Researcher: A tryptophan on a loop marks this site on the target, gamma-glutamylcyclotransferase from starfish (Asteroidea).

The target sequence is MSFLYFAYGSNLLRERIHISNPSAVFVAAAKLNNYRLGFCIKPEWKENLTRWRGGAGTIVKSEGDSVWGVVWKLDSTDLESLDKQEGVHEGVYRRLEHLQVTAATSQSILECISYQFKDPFFVKPSPYYLKVIKMGALQNNLPEEYRRYLDSIEDNGYSGPLPVFDEIMRNVKL

The starting minibinder is QDPAGLSREEVRELLYEFLRENFGSEAAEYEEFFESRLGSFSADILALMAEILEAHRRGKINAERALSYLRFANISN

Structure prediction before any mutation:
């Protein structure tokens, strides 16, 4: 059995999602209407000691806005692992169920899960996080207008080590 | 800086020492939380955890703040 997952952050990139979710199979590029992309932390994380060294991605209800992403199909046995990756039981992200997205090519409505940060404190993402998002957006042919929007997002200028980025890049070079 | 390249077992030892030193009787609950997850943590998460523990050791963050970072070091999105 399987389920559909709408990704809009680092899991846009196949080499990234496959590190922790090897069953993931591409289904479609898709649009989520009436949401906007944001970047956030928990308010107490002021020292910027998080995995991405900046705001993590989220989606926020916003009438008239949209978020482009990728729909992946995963094995049902991976749902618990994905929830753990997003800290669902600890209240970091909440799982959104029955999210409706429009597939780019077929225009069909796909019903997906996704993840939304609970109680966000909005901050800028790191340049590394944005790089992975932009690479995933290009890889999956998200609209040029959306990719230009991603290019306009201001980063926090973090330039230090980022082991998660290095691991992802090793897989891209294969 | 610190121990880039610490093994999973070395990070585990540092983590449990930190928990025991700072959380008393509550340490067992936190040890159980981490024990169920440490086996699946990739090298990048372990490196981040080592950095958080060093920041606490150097007095840059308090124990409660370090624990918050440690519990969520694996967040993917």
């Amino acid at each position: 059995m399987s389920f559909l997952y709408f990704a809009y952050g680092s899991n846009l990139l196949r080499e990234r999602i496959h590190i922790s979710n090897p069953s993931a199979v591409f289904v479609a590029a898709a649009k989520l209407n009436n949401y906007r992309l944001g970047f956030c932390i928990k308010p107490e994380w002021k020292e910027n000691l998080t995995r991405w060294r900046g705001g993590a991605g989220t989606i926020v209800k916003s009438e008239g806005d949209s978020v482009w992403g990728v729909v992946w199909k995963l094995d049902s046995t991976d749902l618990e692992s994905l929830d753990k990756q997003e800290g669902v039981h600890e209240g970091v992200y909440r799982r959104l169920e029955h999210l409706q997205v429009t597939a780019a090519t077929s225009q069909s409505i796909l019903e997906c899960i996704s993840y939304q940060f609970k109680d966000p404190f909005f901050v800028k993402p790191s340049p590394y996080y944005l790089k992975v998002i932009k690479m995933g957006a290009l890889q999956n042919n998200l609209p040029e207008e959306y990719r230009r929007y991603l290019d306009s997002i201001e980063d926090n200028g973090y330039s230090g080590p980022l082991p998660v980025f290095d691991e992802i890049m090793r897989n891209v070079k294969l | 800086q610190d121990p880039a390249g610490l093994s999973r077992e070395e990070v585990r030892e540092l983590l449990y020492e930190f928990l025991r030193e700072n959380f008393g009787s509550e340490a067992a609950e936190y040890e159980e939380f981490f024990e169920s997850r440490l086996g699946s943590f990739s090298a990048d998460i372990l490196a981040l955890m080592a950095e958080i523990l060093e920041a606490h050791r150097r007095g840059k963050i308090n124990a409660e703040r370090a624990l918050s970072y440690l519990r969520f070091a694996n967040i993917s999105n």

Modeller: All structures and binding effects here are computed, not measured. Each round is compared with the baseline, the best design so far.

Researcher: Binder A47, in helix 3, only grazes target P163. Does A47I hurt or help binding?

Modeller: It is predicted to help, and joins the baseline. I47 packs against P163, so its larger side chain probably buries more of the nonpolar ring.

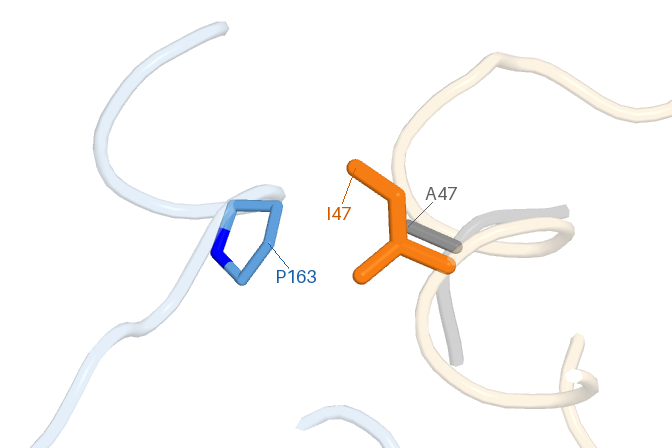
A47I beside target P163, with the old side chain gray, the new one orange and target residues blue. Each close-up shows one of several predicted models, with close polar atoms joined by dashes; the text follows the consensus of the predictions, so the two can differ.

Researcher: Binder K60, in a loop, has no lasting target contact. Does K60H bind more tightly or more loosely?

Modeller: Far more loosely, the prediction says. H60 also lacks a partner, and binder I61 and R65 lose target E47, but the contacts do not clearly explain the drop.

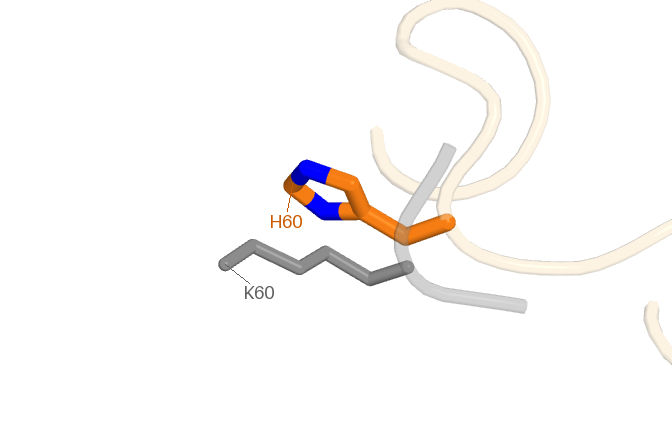
K60H, with no target residue close enough to draw.

Researcher: In helix 4, binder S68 hydrogen-bonds to target E44 and W45, while Y69 packs and hydrogen-bonds along the target's W45 to T50 stretch. Is S68K/Y69V an improvement?

Modeller: No, it is a large predicted step backward. K68 rests against target E44, and V69 against W45 and L49. Losing the serine's hydrogen bonds may matter, though neither substitution is isolated.

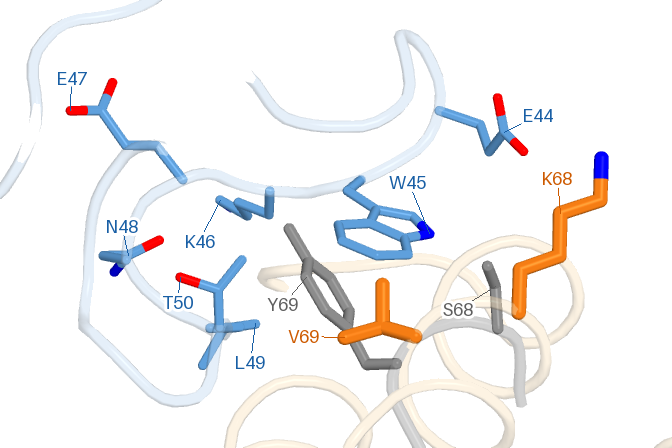
S68K/Y69V with target residues E44 through T50.

Researcher: Binder R37 forms a salt bridge with target E90, F72 lies against target K42, W45, E90 and V92, and N74's backbone bonds to target R51. Does R37Y/S68N/F72I/N74F reduce affinity?

Modeller: Yes, predicted affinity falls sharply. Y37 and F74 meet target K84, N68 has no stable partner, and I72 keeps only W45. Lost polar bonds and thinner packing may both contribute.

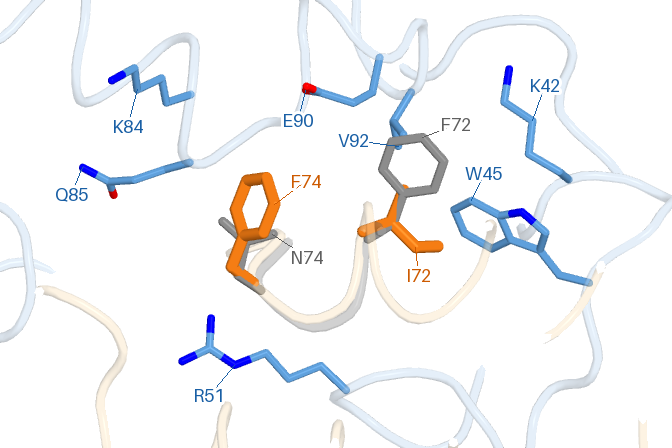
F72I/N74F near target W45, R51, K84, E90 and V92.

Researcher: Y69L/N74H replaces the tyrosine along the target's W45 loop and the asparagine at its R51. Does it hurt or help?

Modeller: It helps in the prediction, and both substitutions carry forward. L69 packs against target W45 and L49, binder L48 and I52 also reach L49, and H74 adds a hydrogen bond to target K84's backbone. Either this hydrophobic cluster or the new bond could be responsible. The contacts with target E47 disappear, so they seem dispensable.

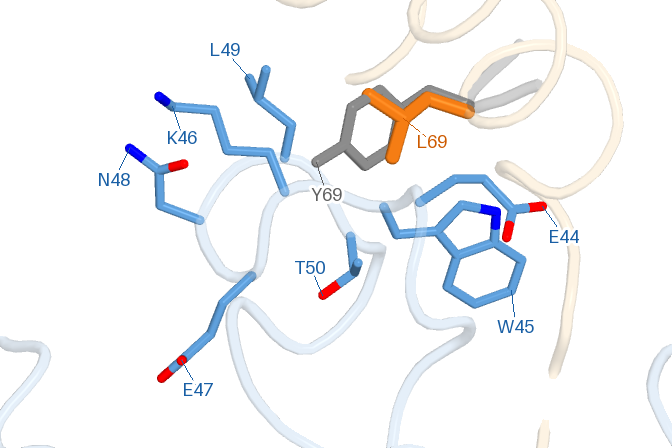
Y69L along target E44 through T50.

Researcher: Binder D44 pairs with target R51 and touches P163 and V164, while I75 sits against target E86, V92 and Y93. Binder A55 and R71 skim target L49 and E90, respectively. Is D44S/A55G/R71T/I75G tighter or looser?

Modeller: Far looser by prediction, with no reliable binding arrangement. Plausibly it sacrifices a salt bridge and nonpolar packing, while the glycines make the backbone floppier.

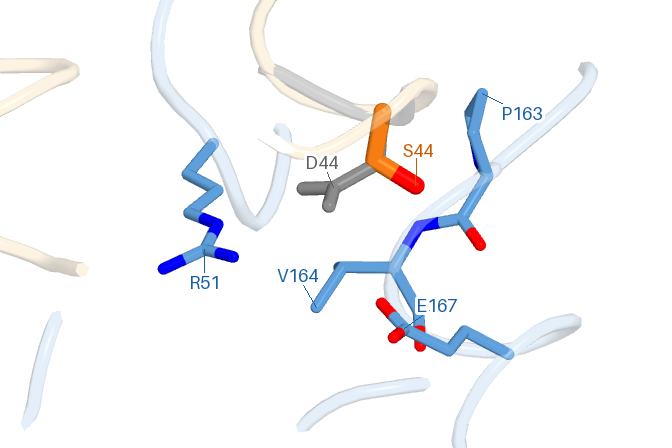
D44S laid onto the earlier design's pose, near target R51, P163, V164 and E167.

Researcher: Binder F33, in helix 2, touches target E90, and L48, in helix 3, covers target L49, T50 and R51. Is F33M/L48A an improvement?

Modeller: No, it is a major computed setback. M33 loses steady contact and A48 merely brushes target R53. Alanine is probably too short to cover that loop, though either loss could matter.

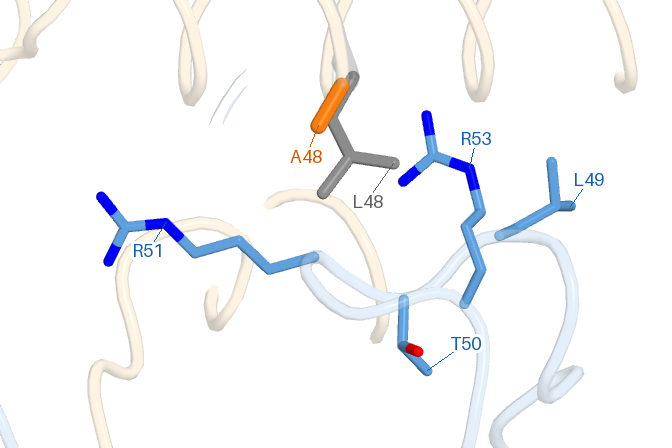
L48A beside target L49, T50, R51 and R53.

Researcher: R37S/L48I/I61E/H74A changes that same leucine, plus binder residues touching target E90, L49, R51 and K84. Does it reduce affinity?

Modeller: Yes, expected affinity drops steeply, and the binder cannot be placed with confidence. Removing a salt bridge and putting a charge beside hydrophobic target L49 are possible causes.

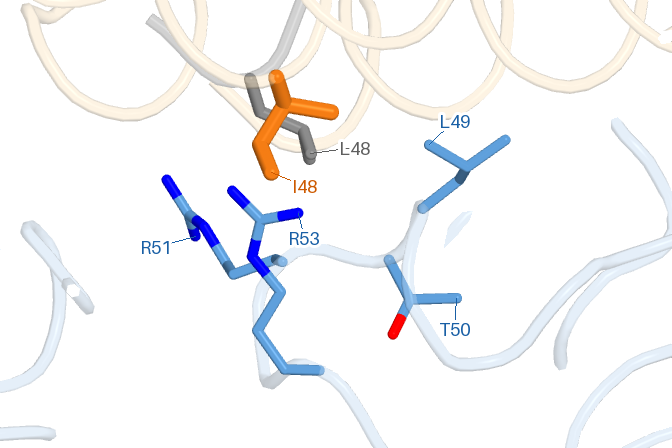
L48I with target L49, T50, R51 and R53.

Researcher: Binder K60 now grazes target K46, while L69, F72 and I75 together cover target W45, L49, V92 and Y93. Does K60I/L69Q/F72M/I75V hurt or help?

Modeller: Neither, as modelled, so the baseline stays. I60 packs against target K46, Q69 bonds to the backbone of target K46 and L49, and M72 and V75 retain most packing. Binder N77 loses some contacts, so gains may offset losses.

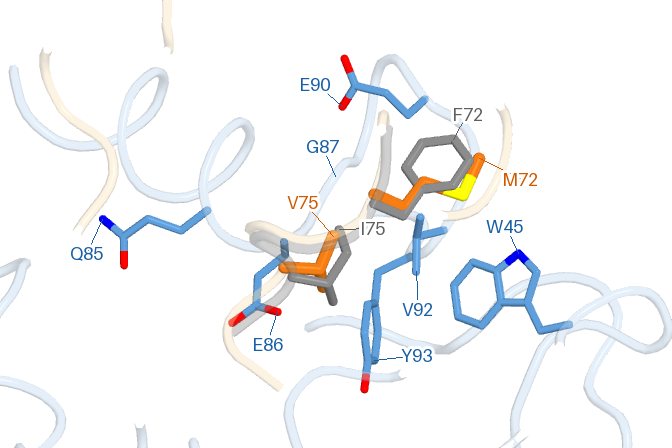
F72M/I75V near target W45, E86, E90, V92 and Y93.

Researcher: Binder I45 rests on target R51 and A73 skims it, while L48 and L69 share target L49. Does I45Y/L48M/L69K/A73E bind more tightly or more loosely?

Modeller: Much more loosely in the prediction, which finds no dependable pose. Added bulk and new charges may disrupt packing along this loop.

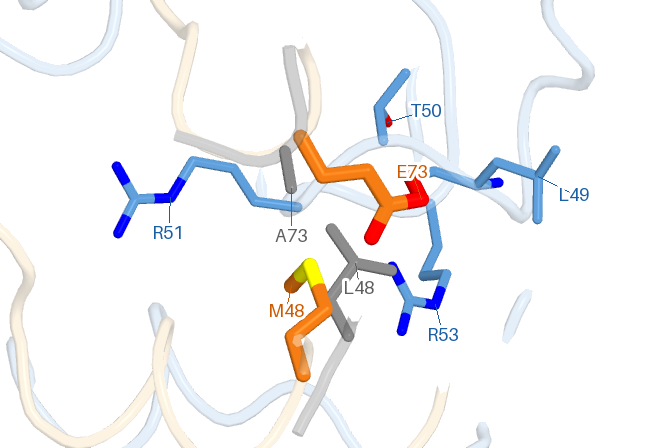
L48M/A73E near target L49, T50, R51 and R53.

Researcher: Binder I47 touches target P163, and binder E51 forms a salt bridge with target R53. Is I47R/E51K an improvement?

Modeller: No, predicted binding is far worse. R47 still touches P163, but K51, now against target L49, puts positive charge near R53. Attraction turning into repulsion is a likely contributor, although it is not isolated.

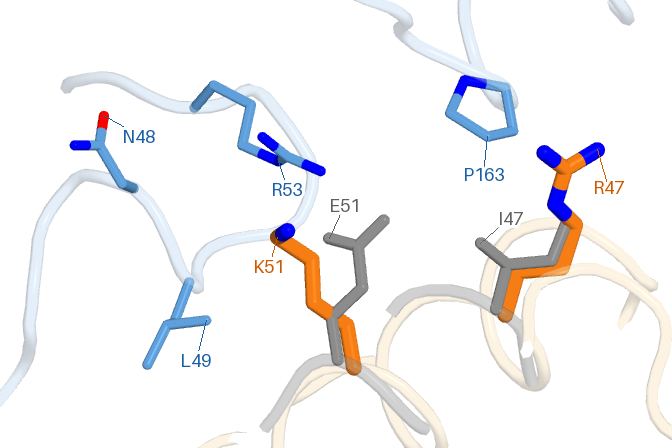
I47R/E51K with target N48, L49, R53 and P163.

Researcher: Binder S76, in the tail, hydrogen-bonds to target S10, R16, R51 and Q85. R37Y/I47V/I75V/S76T also alters the partners of target E90, P163 and V92. Does it reduce affinity?

Modeller: Yes, computed affinity decreases. Y37 trades its salt bridge for a hydrogen bond, both valines keep their partners, and T76 gains target W52 but loses S10 and Q85. Branched threonine may fit less well, but the cause is unresolved.

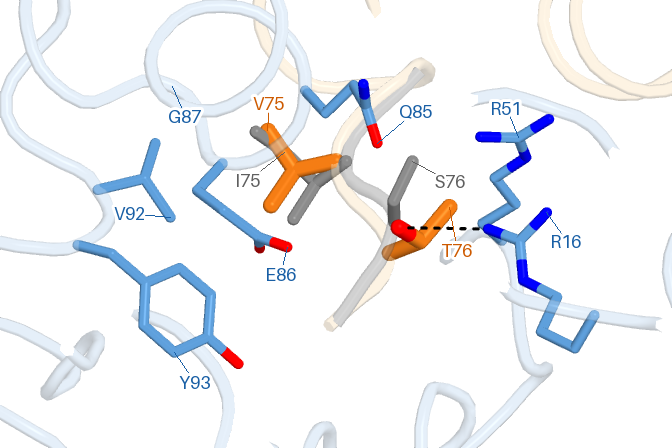
I75V/S76T near target R16, R51, Q85, V92 and Y93.

Researcher: Binder F33 and F72 both touch target E90, R65 bonds to target E44's backbone, and I75 meets target E86, V92 and Y93. Does F33W/R65Q/F72H/I75V hurt or help?

Modeller: It helps predicted binding and becomes the baseline. W33 and H72 keep their packing and add hydrogen bonds to target E90, H72 to its backbone. Q65 retains the E44 bond, and V75's backbone gains one to target R51. Rings that both pack and donate hydrogen bonds may suit this polar edge, though no substitution earns sole credit.

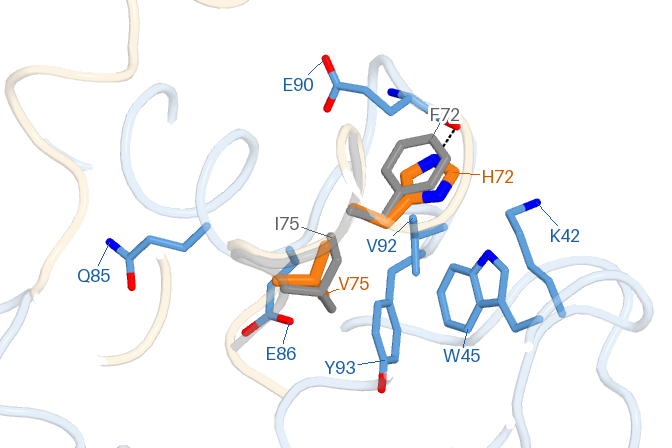
F72H/I75V with target K42, W45, E86, E90, V92 and Y93.

Researcher: Binder G5, in a loop, and L19, in helix 1, make no persistent target contact. Is G5D/L19I tighter or looser?

Modeller: Neither; it is predicted to bind about as well, and is not kept. The new residues also leave the target alone, which probably explains it.

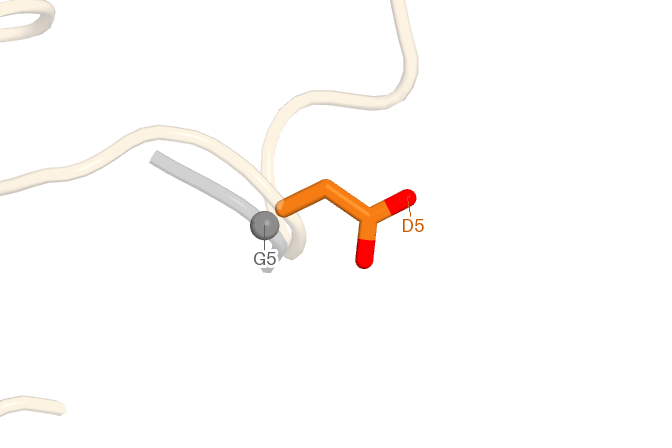
G5D, with no target residue within drawing distance.

Researcher: The binder's terminal N77 hydrogen-bonds to target S10, E86, Y93 and Y129, and nestles against W52, A56 and Y129. Is N77H an improvement?

Modeller: No, it is modelled as on par, so N77 stays. H77 keeps those partners and adds packing against target W45 and Y93. Most of the bonds use the binder's backbone, which may explain the tolerance.

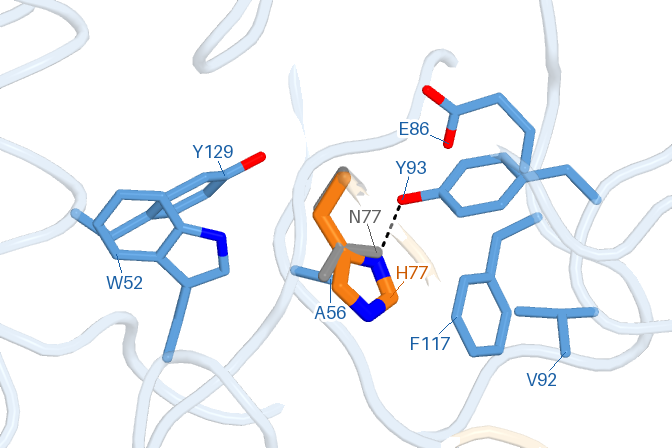
N77H among target W52, A56, E86, Y93 and Y129.

Researcher: Binder L69 covers target W45 and L49, while H72, H74 and S76 bond to the backbones of target E90, K84 and Q85, respectively. Does L69E/H72F/H74L/S76N reduce affinity?

Modeller: Yes, predicted affinity decreases greatly. N76 adds hydrogen bonds, but E69 leaves target L49, and F72 and L74 cannot make the histidines' side-chain bonds. Those losses plausibly outweigh the gains.

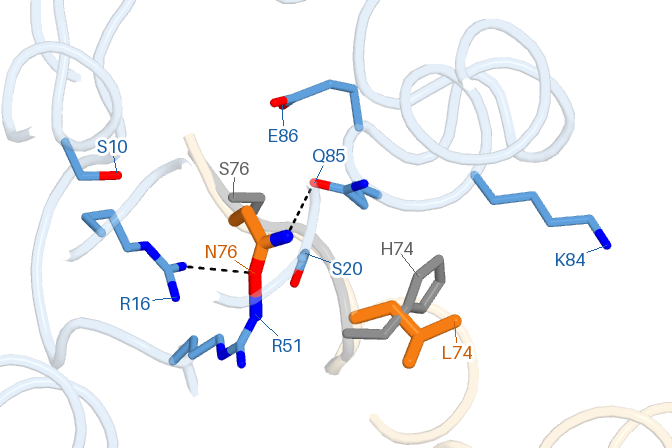
H74L/S76N near target S10, R16, R51, K84 and Q85.

Researcher: Which design is best overall?

Modeller: The one carrying F33W/A47I/R65Q/Y69L/F72H/N74H/I75V. It is predicted to bind far better than the start, with a confidently modelled interface.

Its sequence is QDPAGLSREEVRELLYEFLRENFGSEAAEYEEWFESRLGSFSADILILMAEILEAHRRGKINAEQALSLLRHAHVSN

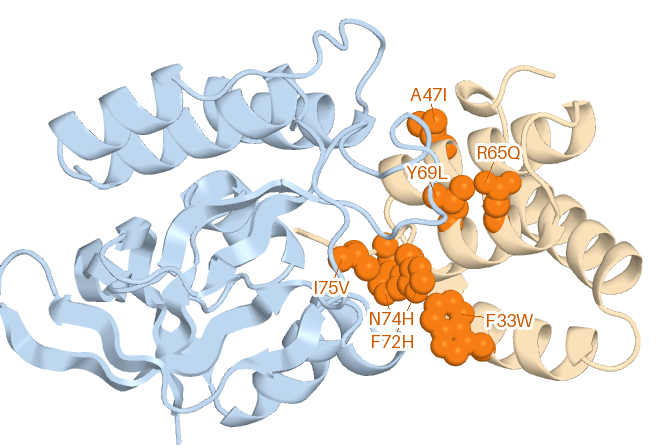
The whole final complex, target pale blue and binder pale orange, with side chains that differ from the start as orange spheres.

Researcher: What does this target want from a binder?

Modeller: The predictions favor hydrophobic packing bordered by well-matched polar groups. Binder I47 covers target P163, binder L48, I52 and L69 gather around target L49, and valine or isoleucine at binder position 75 fits against target V92 and Y93. Acidic side chains at binder positions 44 and 51 complement target R51 and R53.

They also favor hydrogen-bonding rings at binder positions 33, 72 and 74, facing target E90 and K84, and small serines at 68 and 76. The tail holds on largely through its backbone, with asparagine or histidine tolerated at 77.

The predictions argue against positive charge facing target R53, charged replacements beside target L49, stripping side chains from binder positions 48 or 75, and histidine at 60. Only A47I, K60H and N77H appear alone, so the other preferences are inferences from contacts and combined substitutions.